User: The target is a Tox-REase-7 domain-containing protein from Skermanella stibiiresistens, possibly just one domain of it. Where does this 87-residue minibinder sit?

Target: MTVSLNKRFGDAFEAAALSAIRSVVKKTRSYSHALRRITYPDARTDTFLAEVKSGAEVTLTPQIAAQLSIAKEEGLLYYLVVNMQTQVAPEVLARISSHAPSGAEGVAKGMVVRFETSSGKFFRY

Starting binder: MRRIRRLIRKVLRMPNAGGLFSYFKRLSKGVEDPELSAFLRRARIIYARALAEAISSGVSKDEAADAADERVKEELKKLEEELEEEE

Modelled complex:
């Protein structure tokens, strides 16, 4: 059931945040040239990558590092979606919050978002 | 540059109806000018970020789309002013 919960977090974010955009591709094989690593982000569109983590703590894993690298290489925003109780390591928060896709420097940065399963609502981290 | 500034001014006159992302995407079809193409992609990225921000504040999807249109216009107005100063 954990995989289903992560999909519901990603689907809820996609449905609520991106309905007007209409270009969502889930779990697309993605490759970081800089890190030489394959990863499968939970959601991917032509403007962003998103990853859902529902554990108690999120640290800078090779998976998250690769996704940030891909977002930089491909000019995409990066979102990390967590639950209401998840603690995101300061280094992860800093890297996501300072990430700006090429062509949007200074105007759009990555974002960590909380998802409340009981309400289906998102909140700022 | 003059083409992009004129496009921004047109966008600023449009009502906030939540359709700017689709508008920019439609305009980007068949565009061969790399500067215009990059601008239209930049505008879509700003919109996507504004939409995510608005939804993360708990408003409805329709309210978020209207807010995203307004936020995009604010950012494009700043860009238009910067382009004018460069001329």
């Amino acid at each position: 059931m954990t995989v289903s919960l992560n999909k519901r977090f990603g689907d809820a974010f996609e449905a609520a945040a991106l309905s007007a955009i209409r270009s969502v591709v889930k779990k697309t094989r993605s490759y970081s040239h800089a890190l030489r690593r394959i990863t499968y982000p939970d959601a991917r569109t032509d403007t962003f990558l998103a990853e859902v983590k529902s554990g108690a703590e999120v640290t800078l894993t090779p998976q998250i590092a690769a996704q940030l690298s891909i977002a930089k290489e491909e000019g995409l925003l990066y979102y990390l979606v967590v639950n209401m109780q998840t603690q995101v390591a300061p280094e992860v928060l800093a890297r996501i919050s300072s990430h700006a896709p090429s062509g949007a420097e200074g105007v759009a940065k990555g974002m960590v978002v909380r998802f409340e399963t009981s309400s289906g609502k998102f909140f700022r981290y | 540059m003059r083409r992009i500034r004129r496009l921004i001014r047109k966008v600023l006159r449009m009502p906030n109806a939540g359709g700017l992302f689709s508008y920019f995407k439609r305009l980007s079809k068949g565009v061969e000018d790399p500067e215009l193409s990059a601008f239209l992609r930049r505008a879509r990225i700003i919109y996507a970020r504004a939409l995510a921000e608005a939804i993360s504040s708990g408003v409805s999807k329709d309210e978020a789309a209207d807010a995203a249109d307004e936020r995009v216009k604010e950012e494009l107005k700043k860009l238009e002013e910067e382009l004018e100063e460069e001329e």

Reply: It lies across target strands bearing Leu77, Tyr79, Met111 and Phe122, and the surrounding loops and helices, mainly using its third helix. Every structure here, and every gain, loss or lack of change, is a computed estimate rather than a measurement.

User: What does mutating binder arginine 49 to histidine, in helix 3, do?

Reply: The calculation favors it, making this mutant the current lead. Histidine keeps arginine's hydrogen bond to the target's Lys109 backbone and its packing against Ala108 and Met111, while trading Leu77 contact for Lys109. The compact ring may fit better, but the binder also shifts, so the cause is uncertain.

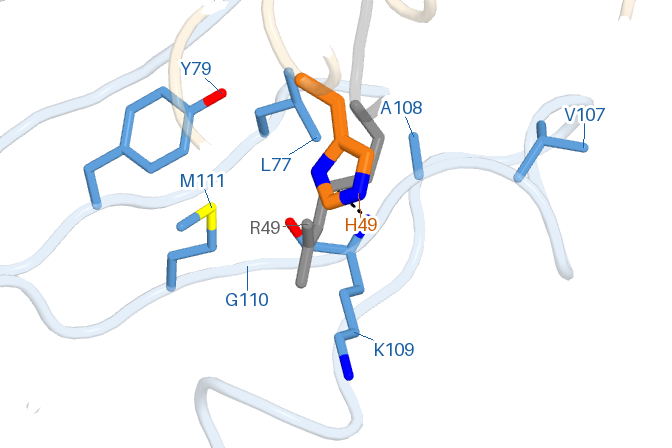
Arginine 49 (old, gray) to histidine (new, orange), with target residues in blue, including Ala108, Lys109 and Met111. In every panel, a dashed line is a polar contact in that particular model; the text follows the consensus of the predictions, so the two can differ.

User: And arginine 71 to phenylalanine, in helix 4?

Reply: The predicted effect is neutral, so the lead stays. The ring rests against target Val107, which arginine only grazes, but this hydrophobic contact brings no net benefit.

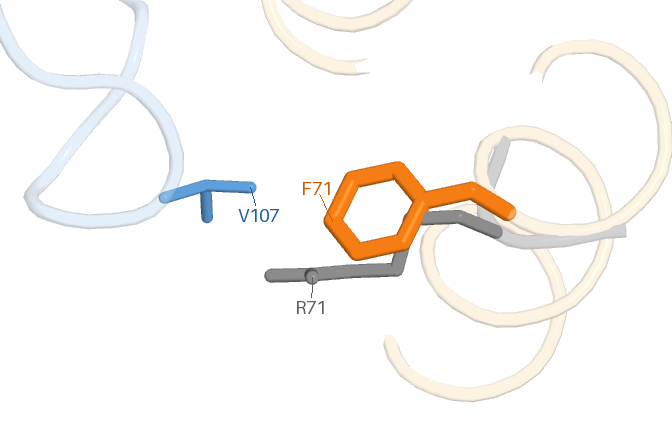
Arginine 71 to phenylalanine, beside target Val107.

User: What about histidine 49 to valine, alanine 52 to arginine and arginine 71 to tryptophan?

Reply: They are strongly disfavored, and no reliable binding arrangement emerges. In the lead, His49 meets target Lys109 and Met111, and Ala52 touches target Tyr79. A long, charged arginine may suit that spot poorly, but any of the three could be responsible.

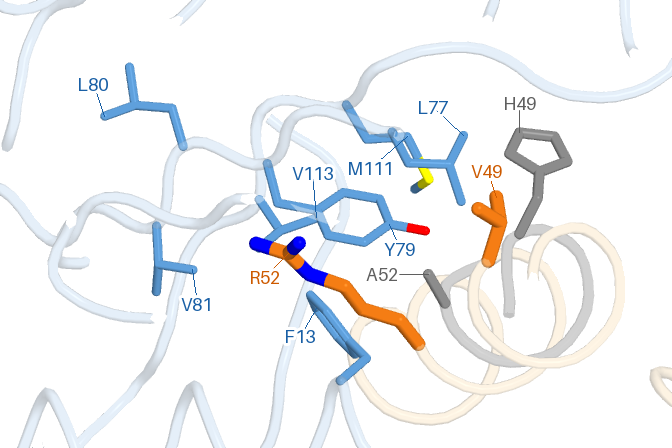
Histidine 49 to valine and alanine 52 to arginine, overlaid on the earlier pose near target Tyr79 and Met111.

User: Glycine 19 to histidine, with isoleucine 55 to valine?

Reply: The prediction is essentially unchanged, though the binder shifts. Position 19, in helix 2, has no lasting target contact either way, and the smaller valine in helix 3 still reaches target Phe122.

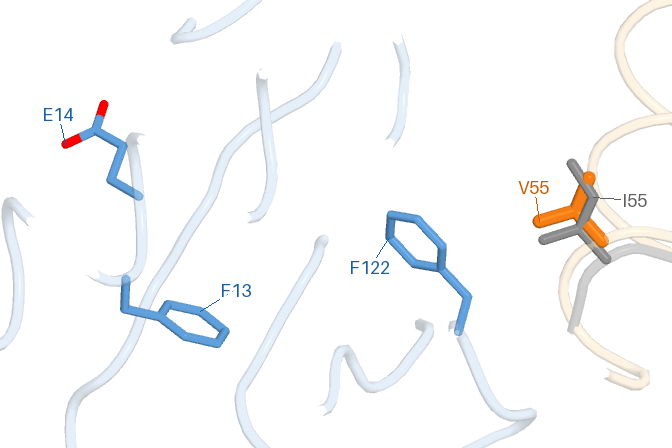
Isoleucine 55 to valine, with target Phe13, Glu14 and Phe122.

User: How do arginine 41 to histidine, arginine 44 to tyrosine and alanine 48 to tryptophan fare?

Reply: The predicted effect is strongly negative, leaving the binder's placement unresolved. In the lead, Arg41 hydrogen-bonds to the target backbone at Asp46, Glu74 and Gly75, Arg44 forms a salt bridge with target Asp46, and Ala48's backbone bonds to target Tyr79. Lost polar bonds or crowding by tryptophan could explain it.

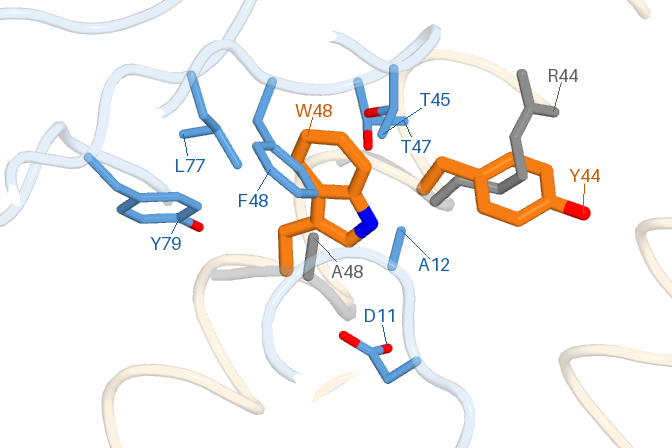
Alanine 48 to tryptophan and arginine 44 to tyrosine, overlaid on the earlier pose near target Thr47 and Tyr79.

User: Suppose alanine 17 becomes glycine and lysine 61 becomes phenylalanine.

Reply: The calculation disfavors that. Loop position 17 stays off the target. In helix 4, Lys61's salt bridge to target Glu14 gives way to ring contacts with target Ile21, Phe48 and Phe122. The binder docks differently, perhaps drawn toward these hydrophobic residues at the expense of its overall fit.

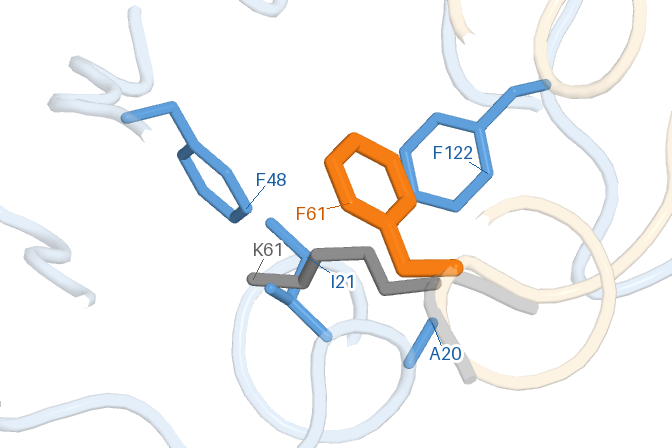
Lysine 61 to phenylalanine near target Ile21, Phe48 and Phe122, with the old binder overlaid on the new pose.

User: What about glutamate 53 to alanine alone?

Reply: It makes little predicted difference. Both residues touch target Met111 from helix 3, suggesting the negative charge is dispensable.

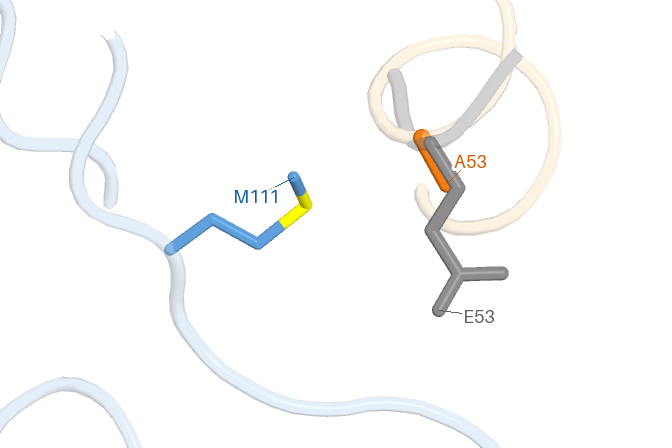
Glutamate 53 to alanine, beside target Met111.

User: Arginine 42 to methionine, alanine 48 to leucine and lysine 61 to leucine?

Reply: This mutant is heavily disfavored and has no dependable docking. Methionine cannot reproduce Arg42's hydrogen bond to the target's Gly103 backbone, nor leucine Lys61's salt bridge. Position 48 also grows again where its backbone approaches target Tyr79, so crowding is plausible.

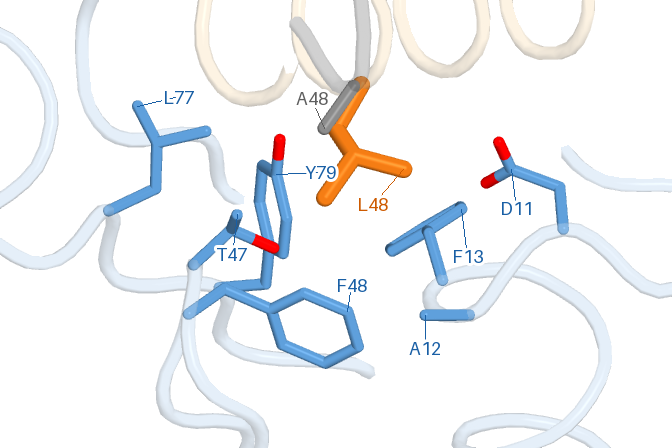
Alanine 48 to leucine, overlaid on the earlier pose near target Thr47, Leu77 and Tyr79.

User: And isoleucine 45 to valine with glutamate 53 to arginine?

Reply: The predicted effect is negative, and the placement becomes uncertain. Ile45, in helix 3, nestles against target Thr47, Leu77 and Pro101, a patch valine might underfill. Alternatively, Arg53 might be repelled by the target's nearby Arg124.

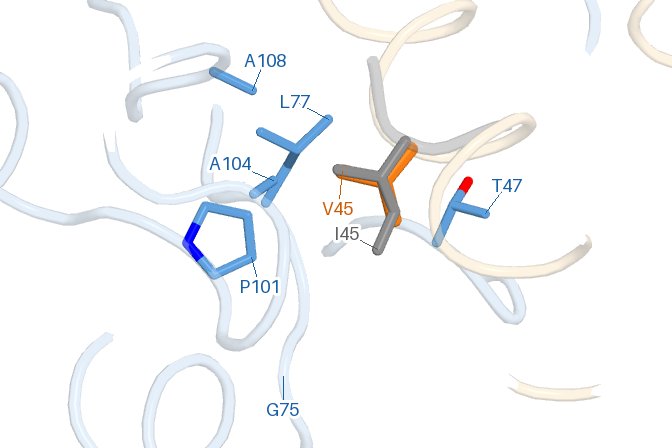
Isoleucine 45 to valine, with target Thr47, Leu77 and Pro101.

User: How about arginine 44 to histidine and isoleucine 55 to alanine?

Reply: The calculation rates them level with the lead. Position 44 exchanges its salt bridge to target Asp46 for contact with Thr47, and Ala55 only brushes target Phe122. A new hydrogen bond from the binder's Gly58 backbone to target Lys121 may compensate.

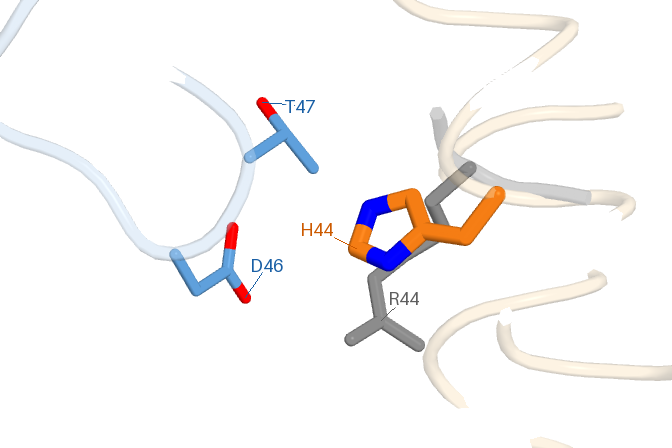
Arginine 44 to histidine, beside target Asp46 and Thr47.

User: What happens with isoleucine 45 to aspartate, histidine 49 to aspartate and alanine 52 to leucine?

Reply: The predicted effect is sharply negative, with no trustworthy complex. Two carboxylates replace residues lying against the target's Leu77, Pro101 and Met111, where burying charge is probably costly. Leucine, at the position facing target Tyr79, cannot be judged separately.

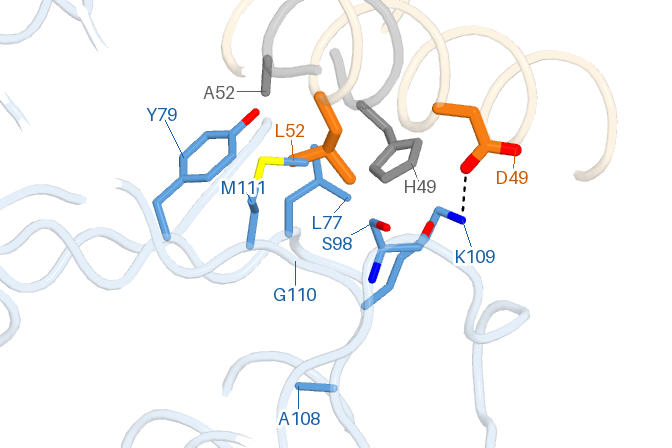
Alanine 52 to leucine and histidine 49 to aspartate, with target Tyr79, Lys109 and Met111.

User: Alanine 52 to glutamate, plus aspartate 62 to histidine?

Reply: The pair is strongly disfavored, and the docking is unresolved. Asp62, in helix 4, has no persistent target contact, so the likelier cause is the charge placed at 52, against target Tyr79.

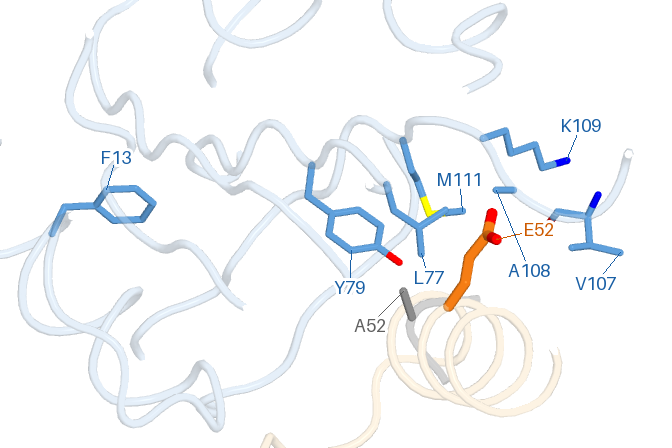
Alanine 52 to glutamate, with target Leu77, Tyr79 and Met111.

User: And lysine 61 to proline with arginine 71 to glutamate?

Reply: The net predicted effect is negligible. The binder shifts and neither new residue engages the target, so the salt bridge to target Glu14 and the light touch on Val107 appear expendable.

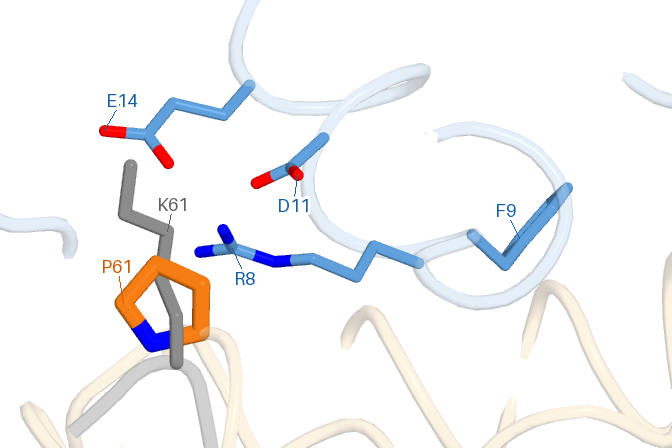
Lysine 61 to proline, with target Asp11 and Glu14.

User: Glycine 19 to aspartate?

Reply: The calculation is indifferent. Like glycine and histidine, aspartate finds no regular partner on the target.

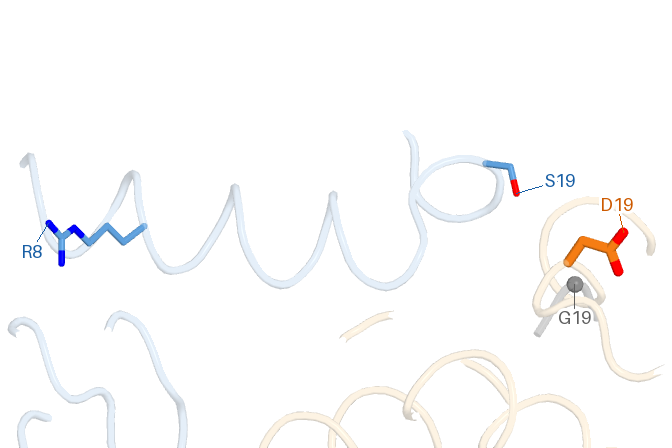
Glycine 19 to aspartate, with target Arg8 and Ser19.

User: What about alanine 52 to methionine and isoleucine 55 to leucine?

Reply: The predicted effect is positive, and this mutant becomes the current lead. Where alanine touches only target Tyr79, methionine also reaches Ile21, Met111, Val113 and Phe122. Leu55 keeps the contact with target Phe122, while binder Ser56 and Gly58 gain contacts along that strand. Flexible, uncharged methionine probably fills a hydrophobic hollow, though neither mutation is tested alone.

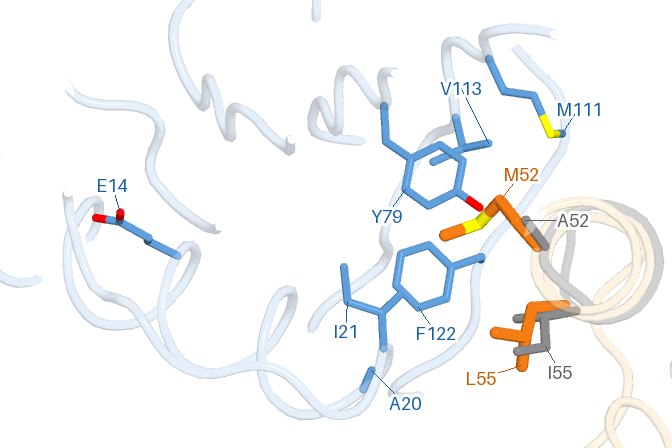
Alanine 52 to methionine and isoleucine 55 to leucine, with target Ile21, Tyr79, Met111, Val113 and Phe122.

User: Arginine 44 to leucine, glutamate 53 to phenylalanine and aspartate 66 to glutamate?

Reply: These are favored by the calculation and carried forward as the current lead. Phe53 keeps the contact with target Met111 and adds Arg124, whose positive group can pair well with an aromatic ring. Leu44 merely skims target Thr47, but binder Lys25 takes over the salt bridge to target Asp46. Position 66, in helix 4, stays clear of the target. Phenylalanine is a plausible contributor, though the credit cannot be divided.

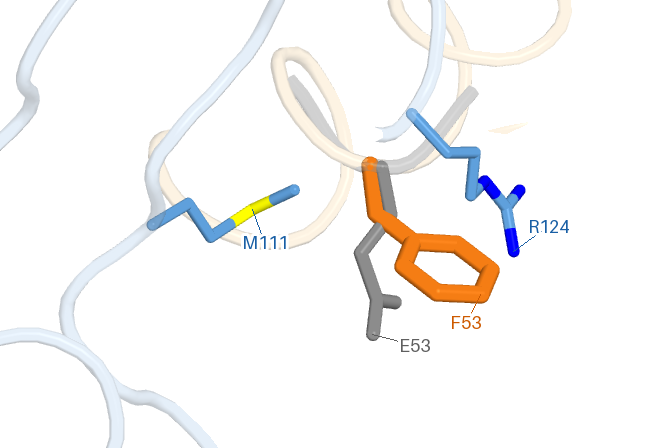
Glutamate 53 to phenylalanine, with target Met111 and Arg124.

User: And glutamate 32 to aspartate with arginine 42 to histidine?

Reply: The calculation strongly disfavors them. Loop position 32 is off the interface before and after, whereas His42 loses arginine's hydrogen bond to the target's Gly103 backbone. Histidine is probably too short, although an effect from Asp32 cannot be excluded.

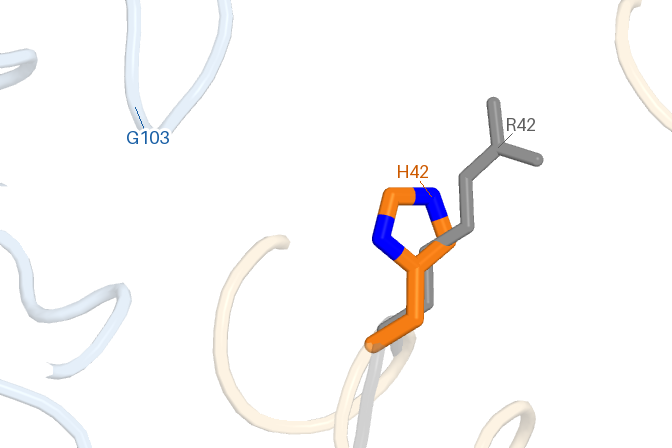
Arginine 42 to histidine, beside target Gly103.

User: Which design comes out best overall?

Reply: The one carrying Leu44, His49, Met52, Phe53, Leu55 and Glu66. It is favored over the start by a large margin, and its interface is predicted with confidence.

Final binder: MRRIRRLIRKVLRMPNAGGLFSYFKRLSKGVEDPELSAFLRRALIIYAHALMFALSSGVSKDEAAEAADERVKEELKKLEEELEEEE

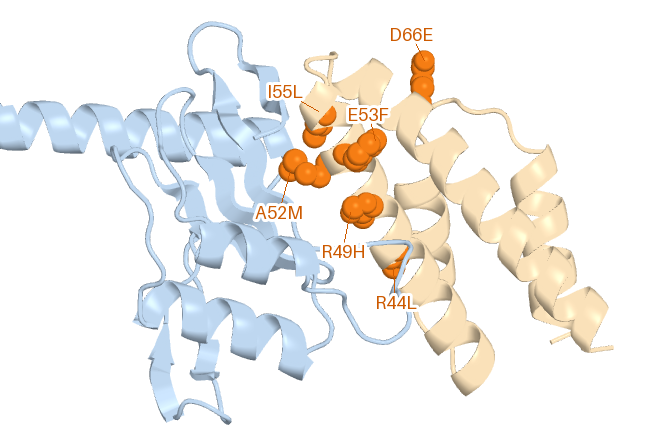
The whole final complex, with the target pale blue, the binder pale orange and side chains differing from the start as orange spheres.

User: So what does this target want from a binder?

Reply: The predictions favor a third helix with an uncharged center: isoleucine at 45 against target Leu77 and Pro101, histidine at 49 by target Lys109, methionine at 52 among target Ile21, Tyr79, Met111 and Val113, phenylalanine at 53 by target Arg124, and an aliphatic residue at 55 near target Phe122. They also favor keeping binder Arg41 and Arg42, which hydrogen-bond to target loop backbones, and a small residue at 48. Binder positions 19, 44 and 71 look tolerant.

Mutants with acids at 45 and 49, charge at 52, bulk at 48 or a replacement for Arg42 are strongly disfavored. Those warnings all come from combined mutations, so each is an inference.